# Side-chain swaps in a minibinder against an S-adenosylmethionine decarboxylase family protein

The target is an S-adenosylmethionine decarboxylase family protein from Flavobacterium.

Target sequence: MDLPPYSPGLHKLVTLHVGEISKLTNSRGFVAVTNSILKKHELEKVGVAVHDFENESFTISYCLKESHICIHTWPEYNLLNLDVYLQDVEKVRAIIVDYIEYFEAEVIKDFEITR

Starting minibinder sequence: NKVVEAAEDKVEILIQDVLGLIQYLIRTIKKKAKAKKSGESTEGHIKLIKKTIGQIIKKSKKLAKAIIELQIADAIAAATGDN

Predicted structure:
């Protein structure tokens, strides 16, 4: 039996402006909201790497069963960069909306790659 | 029970938000002390401290409401046998 054709997913990369700087220095807050987002969208986390820097910025990489989520914060600029990649295009967009709501953010850059 | 799980998640998110604000407050107080020792202005730090205290109070009220909502959700689940 032949494999089905590869169906591209969506890799969405956003830069968000976040007025509440304490959310950009709170890696545990991001983990808590991400746990809720993953449950909402029925996604399985298989690993996570968390690093808090001395300037209190953080970077987090989530390994999901078939995808990933990555964040890096820049508190000194009131910015974060967020990467979401899934085979399910509509889930990618919904997840970005969920993060925008949590951060109460304004979108500065929004870039999509099908892959 | 999905209602209980959603209420639990809301409480956890708010707990982490409050803790993050407290950690930010403590750091800002330390930065103010360092600036004062170095003869630098502390006016910006004082403004951030006052703002952060206000945010802690506001978020703590939201947390208290979310805890009550969780208690209600737990009671309903127990009364209906839906765990």

Nothing here rests on measurement; every structure and every outcome is a computed prediction.

## Helix 1 and the target's helical surface

Round 1 makes two swaps in binder helix 1, I13H and G20Y. I13 rests against target A32, V33 and Y102, while G20 only grazes target S22 and N26. There is reason to expect that the pair makes binding far weaker. The variant cannot be placed reliably on the target, and the starting sequence remains the working design. A polar ring may suit the nonpolar patch poorly, or tyrosine may not fit, but this round cannot separate the two.

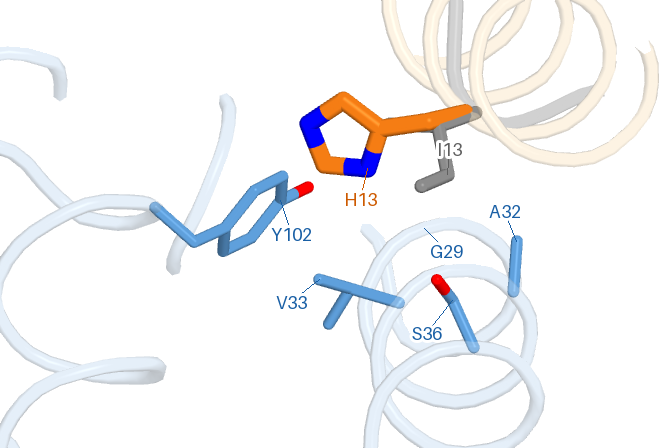
I13H laid onto the earlier design's pose, with the old side chain gray, the new one orange, and target G29, A32, V33, S36 and Y102 blue. Only one of the repeated predictions is pictured each time, with dashes for its possible hydrogen bonds; the text follows the consensus of the predictions, so the two can differ.

Round 2 tries G20S alone, at the glycine lying beside target S22 and N26. The variant is predicted to associate far less readily than the working design. Again no dependable bound arrangement emerges. Since serine is small, the helix probably passes too close to the target here to leave room for a side chain, and G20 stays.

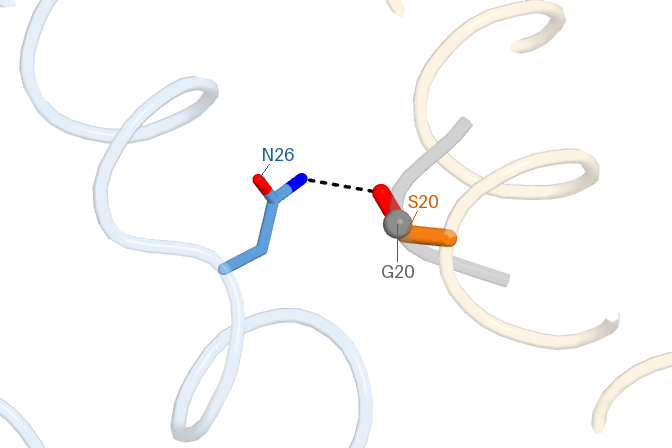
The G20S swap beside target N26.

Round 3 makes D9M in helix 1, where aspartate touches target S36 and forms a salt bridge with target K39. Per the model, binding moves neither up nor down to any real degree. Methionine lies against target N35, S36 and K39, while binder E5 takes over the bridge to K39. That neighbor may compensate for the lost charge. The working design keeps D9.

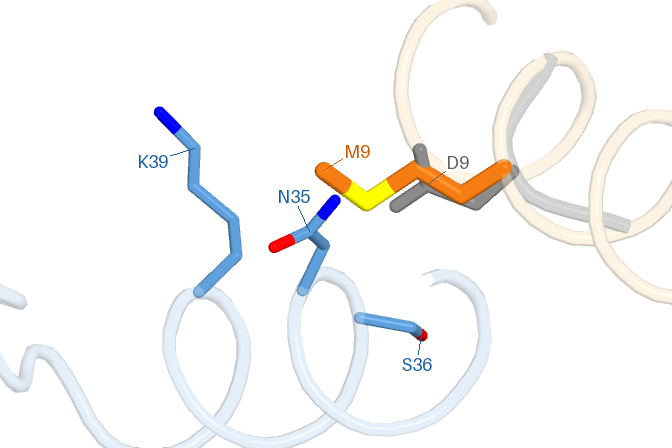
The D9M swap with target N35, S36 and K39.

Round 4 combines D9A with R27Q, toward opposite ends of helix 1. D9 pairs with target K39, and R27 both leans on target E56 and forms a salt bridge with it. With these swaps, the binder is expected to hold the target far less firmly. No trustworthy complex is obtained, and neither swap is kept. Removing two charge pairs may loosen both ends of the helix, though each swap's share is unknown.

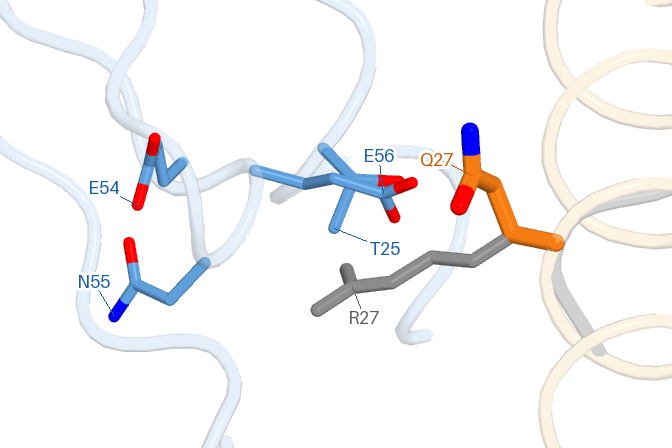
R27Q laid onto the earlier design's pose, with target T25, E54, N55 and E56.

## Around target E20 and S22

Round 5 pairs L21N in helix 1 with Q55N in helix 2. L21 sits against target S22, and Q55 just brushes E20 in a target loop. The prediction for the pair: a better binder, which becomes the working design. N21 hydrogen bonds to target E20 and S22, while N55 still scarcely reaches E20. Binder K59 gains a salt bridge to E20, although binder D17 ends up near that like charge and loses its hydrogen bond to target Y102. An amide plausibly suits this polar spot better than leucine, but this round alone cannot assign the credit.

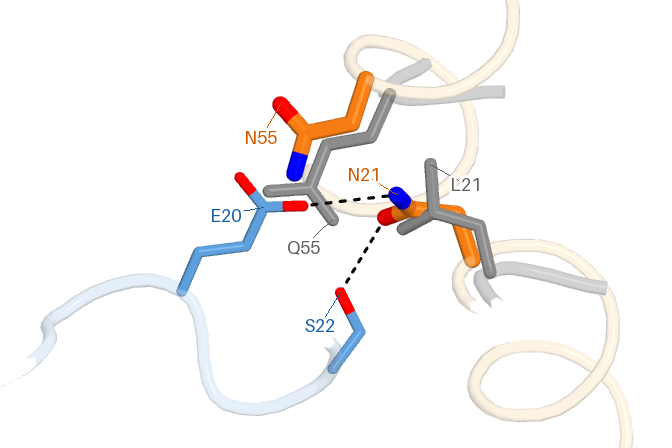
The L21N and Q55N swaps with target E20 and S22.

Round 6 makes K59H in helix 2. The lysine bridges to target E20 but also lies near the positive charge of target K23. Here is what the swap does in the model: it raises affinity, and it is carried forward. H59 rests on E20 and hydrogen bonds to it. Elsewhere on the binder, N55 settles against E20, K51 bonds to the backbone of target G19, and D17 regains target Y102, while R27 loses a bond to target T25. A largely neutral histidine probably engages the glutamate without repelling K23.

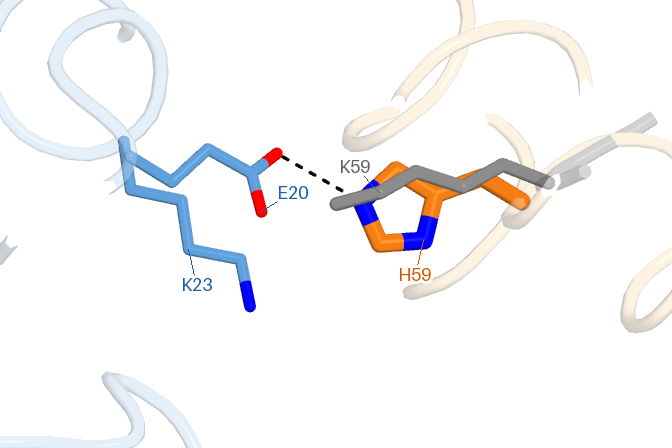
The K59H swap with target E20 and K23.

Round 7 tries N21H, replacing the asparagine that bonds to target E20 and S22. The expectation is that this makes binding far weaker. Histidine presses on S22 and keeps a hydrogen bond there, but has none to E20. The larger ring apparently cannot satisfy both partners as the compact amide does, so polarity alone seems insufficient. N21 stays.

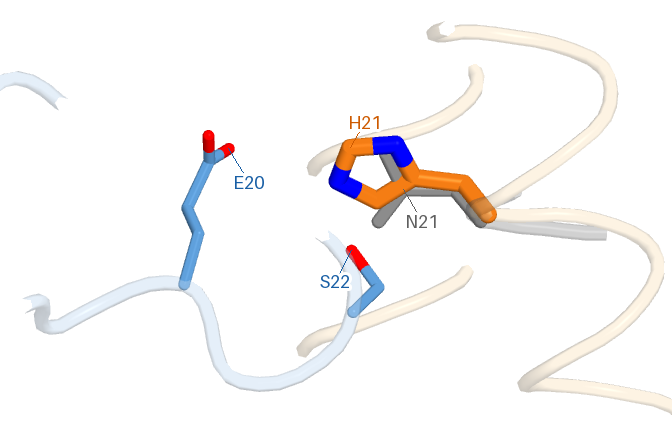
The N21H swap with target E20 and S22.

Round 8 makes N55L, where the binder's asparagine lies against target E20. In the model, this variant associates less readily than the working design, and it is set aside. Leucine still touches E20, but binder H59 loses both its packing and its hydrogen bond there. A nonpolar group beside the carboxylate may disturb the polar network around it.

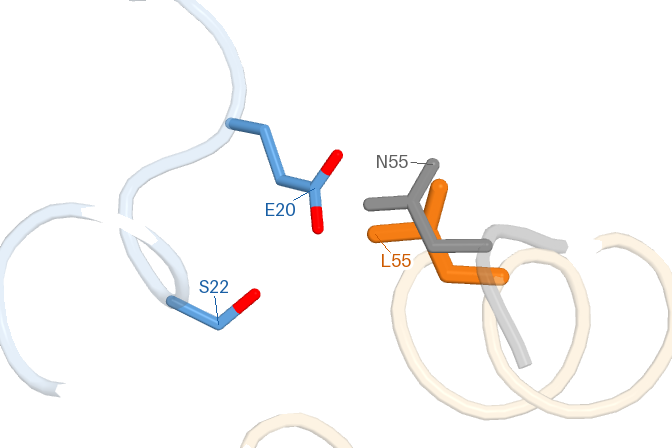
The N55L swap with target E20 and S22.

Round 9 tries H59E, at the histidine that touches and bonds to target E20. Per the model, binding moves downward from the working design. Glutamate finds no lasting target contact. The binder's neighboring contacts rearrange: K51 trades target G19 for a salt bridge with E20, N55 gains a hydrogen bond to E20, and N21 loses its own. Repulsion between the two carboxylates is a likely cause, and H59 is retained.

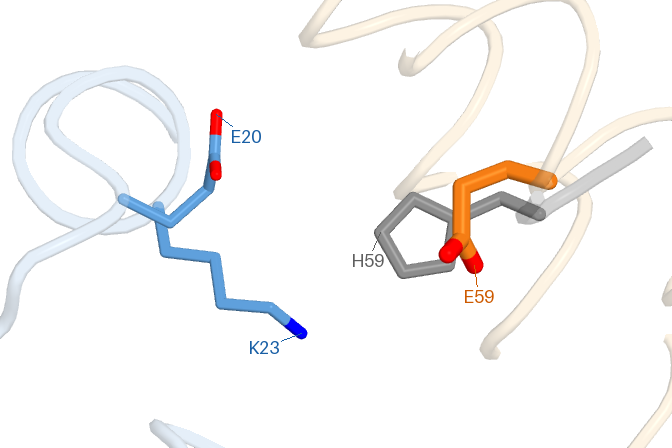
The H59E swap with target E20 and K23.

## The later turns of helix 1

Round 10 makes Y24V, where tyrosine lies across target I21 and S22. With valine, the binder is predicted to hold the target more firmly, and the swap joins the working design. V24 touches the same two residues, so the contacts do not explain the gain. A compact nonpolar side chain may simply fit more easily against the isoleucine.

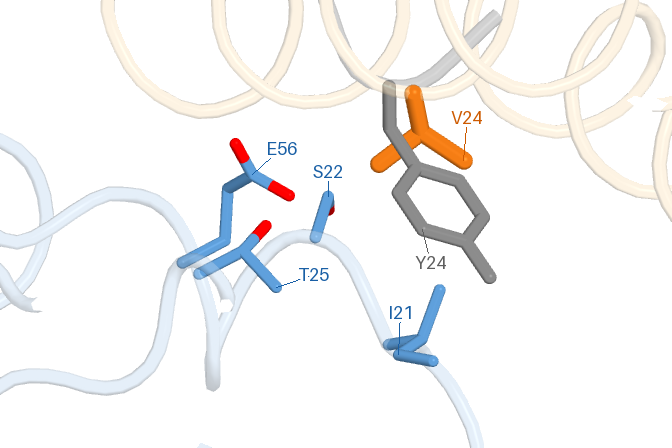
The Y24V swap with target I21, S22, T25 and E56.

Round 11 tries K34A farther along helix 1, at a lysine with no persistent target contact. The computed result: essentially no change in binding. Alanine makes no lasting contact either, which suggests that the position lies outside the interface. The working design keeps K34.

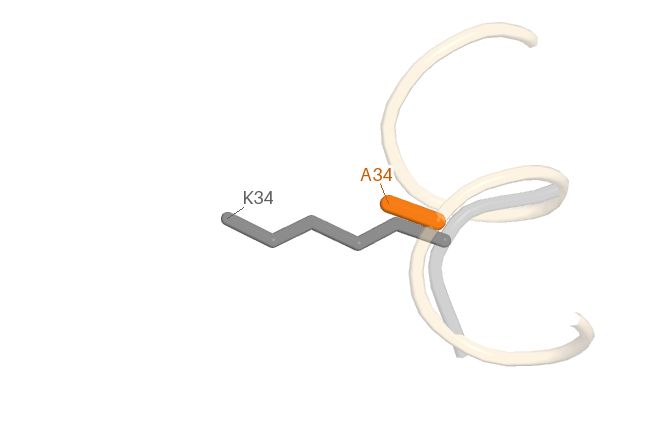
The K34A swap, with no target residue near enough to be drawn.

## Back at the target's G19–E20 loop

Round 12 makes N55R, at the helix 2 asparagine resting on target E20. Here is what arginine is predicted to do: it leaves affinity about unchanged. R55 lies against E20 and bonds to the backbone of target G19, but binder K51 loses its bond to that backbone and binder D17 loses its bond to target Y102. The gain and the losses may cancel, and the swap is not kept.

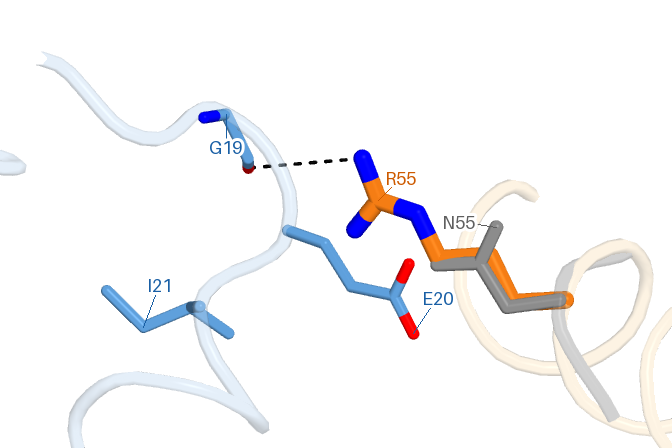
The N55R swap with target G19, E20 and I21.

Round 13 tries N21L, putting the starting leucine in place of the asparagine bonded to target E20 and S22. There is reason to expect far weaker binding. Leucine merely rests on S22, and the hydrogen bonds from binder D17 and K51 also disappear. This single swap isolates the value of N21 in the working design, where it remains. As with histidine, the likely problem is a failure to bond to both partners.

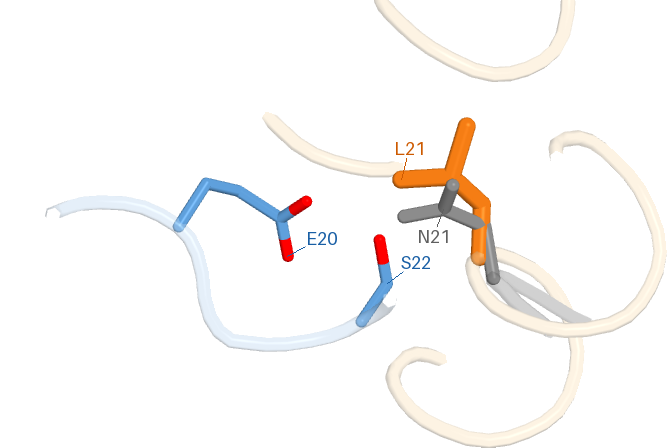
The N21L swap with target E20 and S22.

Round 14 makes N55H, again changing the asparagine that lies against target E20. The modelled variant associates about as readily as the working design. Histidine preserves the contact, and binder N21 adds packing against target S22. Asparagine, arginine and histidine fare alike here while leucine fares worse, so polarity appears to matter more than size. N55 stays.

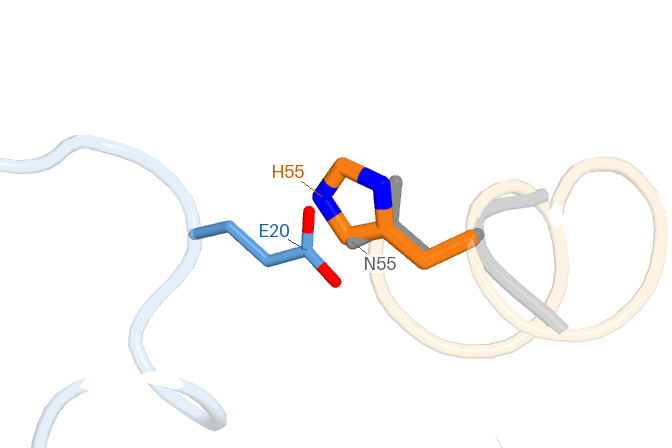
The N55H swap beside target E20.

## The target surface from N26 to A32

Round 15 tries E12F in helix 1, where glutamate only skims target A32. Per the model, binding moves neither appreciably up nor down. Phenylalanine settles onto A32, while binder D9 loses its packing against target K39. Alanine probably offers the ring too little surface for a net benefit, and E12 is retained.

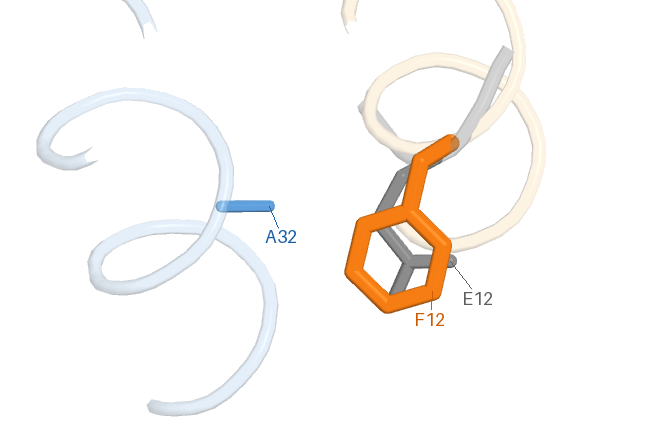
The E12F swap beside target A32.

Round 16 makes Q16T in helix 1. Glutamine has both a backbone and a side-chain hydrogen bond with target N26, and lies along target R28 and G29. With threonine, the binder is expected to hold the target far less firmly. The backbone bond and the G29 contact survive, but the side-chain bond and the R28 contact vanish, as does the bond from binder D17 to target Y102. A new salt bridge from binder K58 to target E104 evidently does not compensate. Threonine is probably too short to do glutamine's work, and Q16 stays.

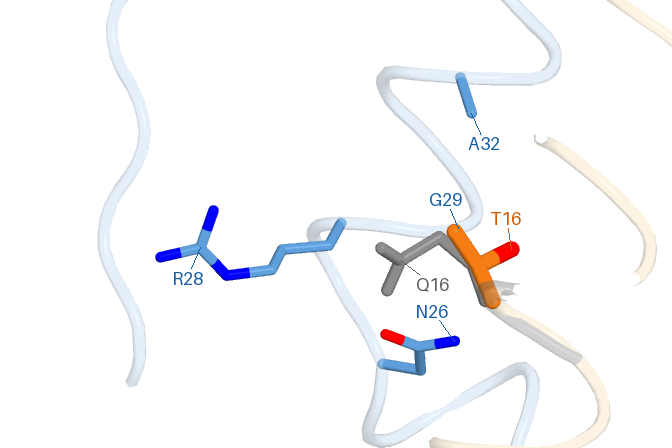
The Q16T swap with target N26, R28, G29 and A32.

## The whole interface

The best design overall carries L21N, Y24V, Q55N and K59H. It is predicted to bind far better than the start, and its interface is modelled with confidence.

Final sequence: NKVVEAAEDKVEILIQDVLGNIQVLIRTIKKKAKAKKSGESTEGHIKLIKKTIGNIIKHSKKLAKAIIELQIADAIAAATGDN

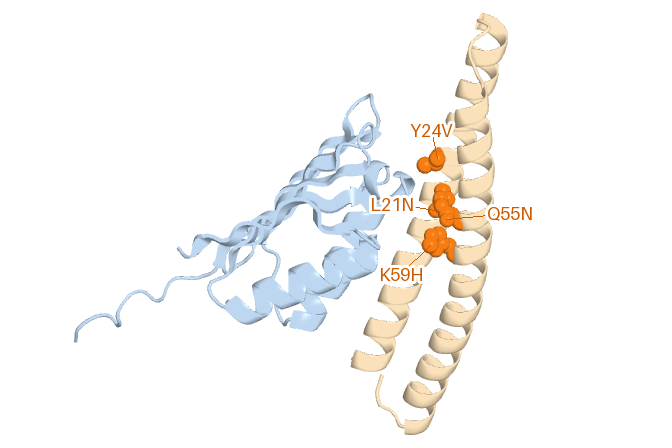
The final complex, with the target pale blue, the binder pale orange, and the side chains that differ from the start as orange spheres.

The predictions favor a binder that meets target E20 with polar side chains able to form hydrogen bonds. The clearest preference is for asparagine at binder position 21, which reaches both target E20 and S22 where leucine and histidine do not. At binder position 59, near target E20 and K23, histidine is favored over both lysine and glutamate. Binder position 55 accepts several polar residues but is a poor place for leucine, and binder K51 adds a bond to the backbone of target G19.

Along binder helix 1, the predictions favor glutamine at position 16 to reach target N26 and R28, glycine at 20 where space seems tight, and valine over tyrosine at 24 against target I21. Binder I13 covers target A32, V33 and Y102, and binder R27 pairs with target E56. Both are prudent to keep, although neither is swapped alone. The bond from binder D17 to target Y102 completes this face, but its worth is not tested directly.

Binder positions 9, 12 and 34 tolerate the single swaps tried, with no predicted gain. The changes to avoid are adding a side chain at binder position 20, replacing the amides at 16 and 21, placing a negative charge at 59, and removing the charges at 9 and 27 together.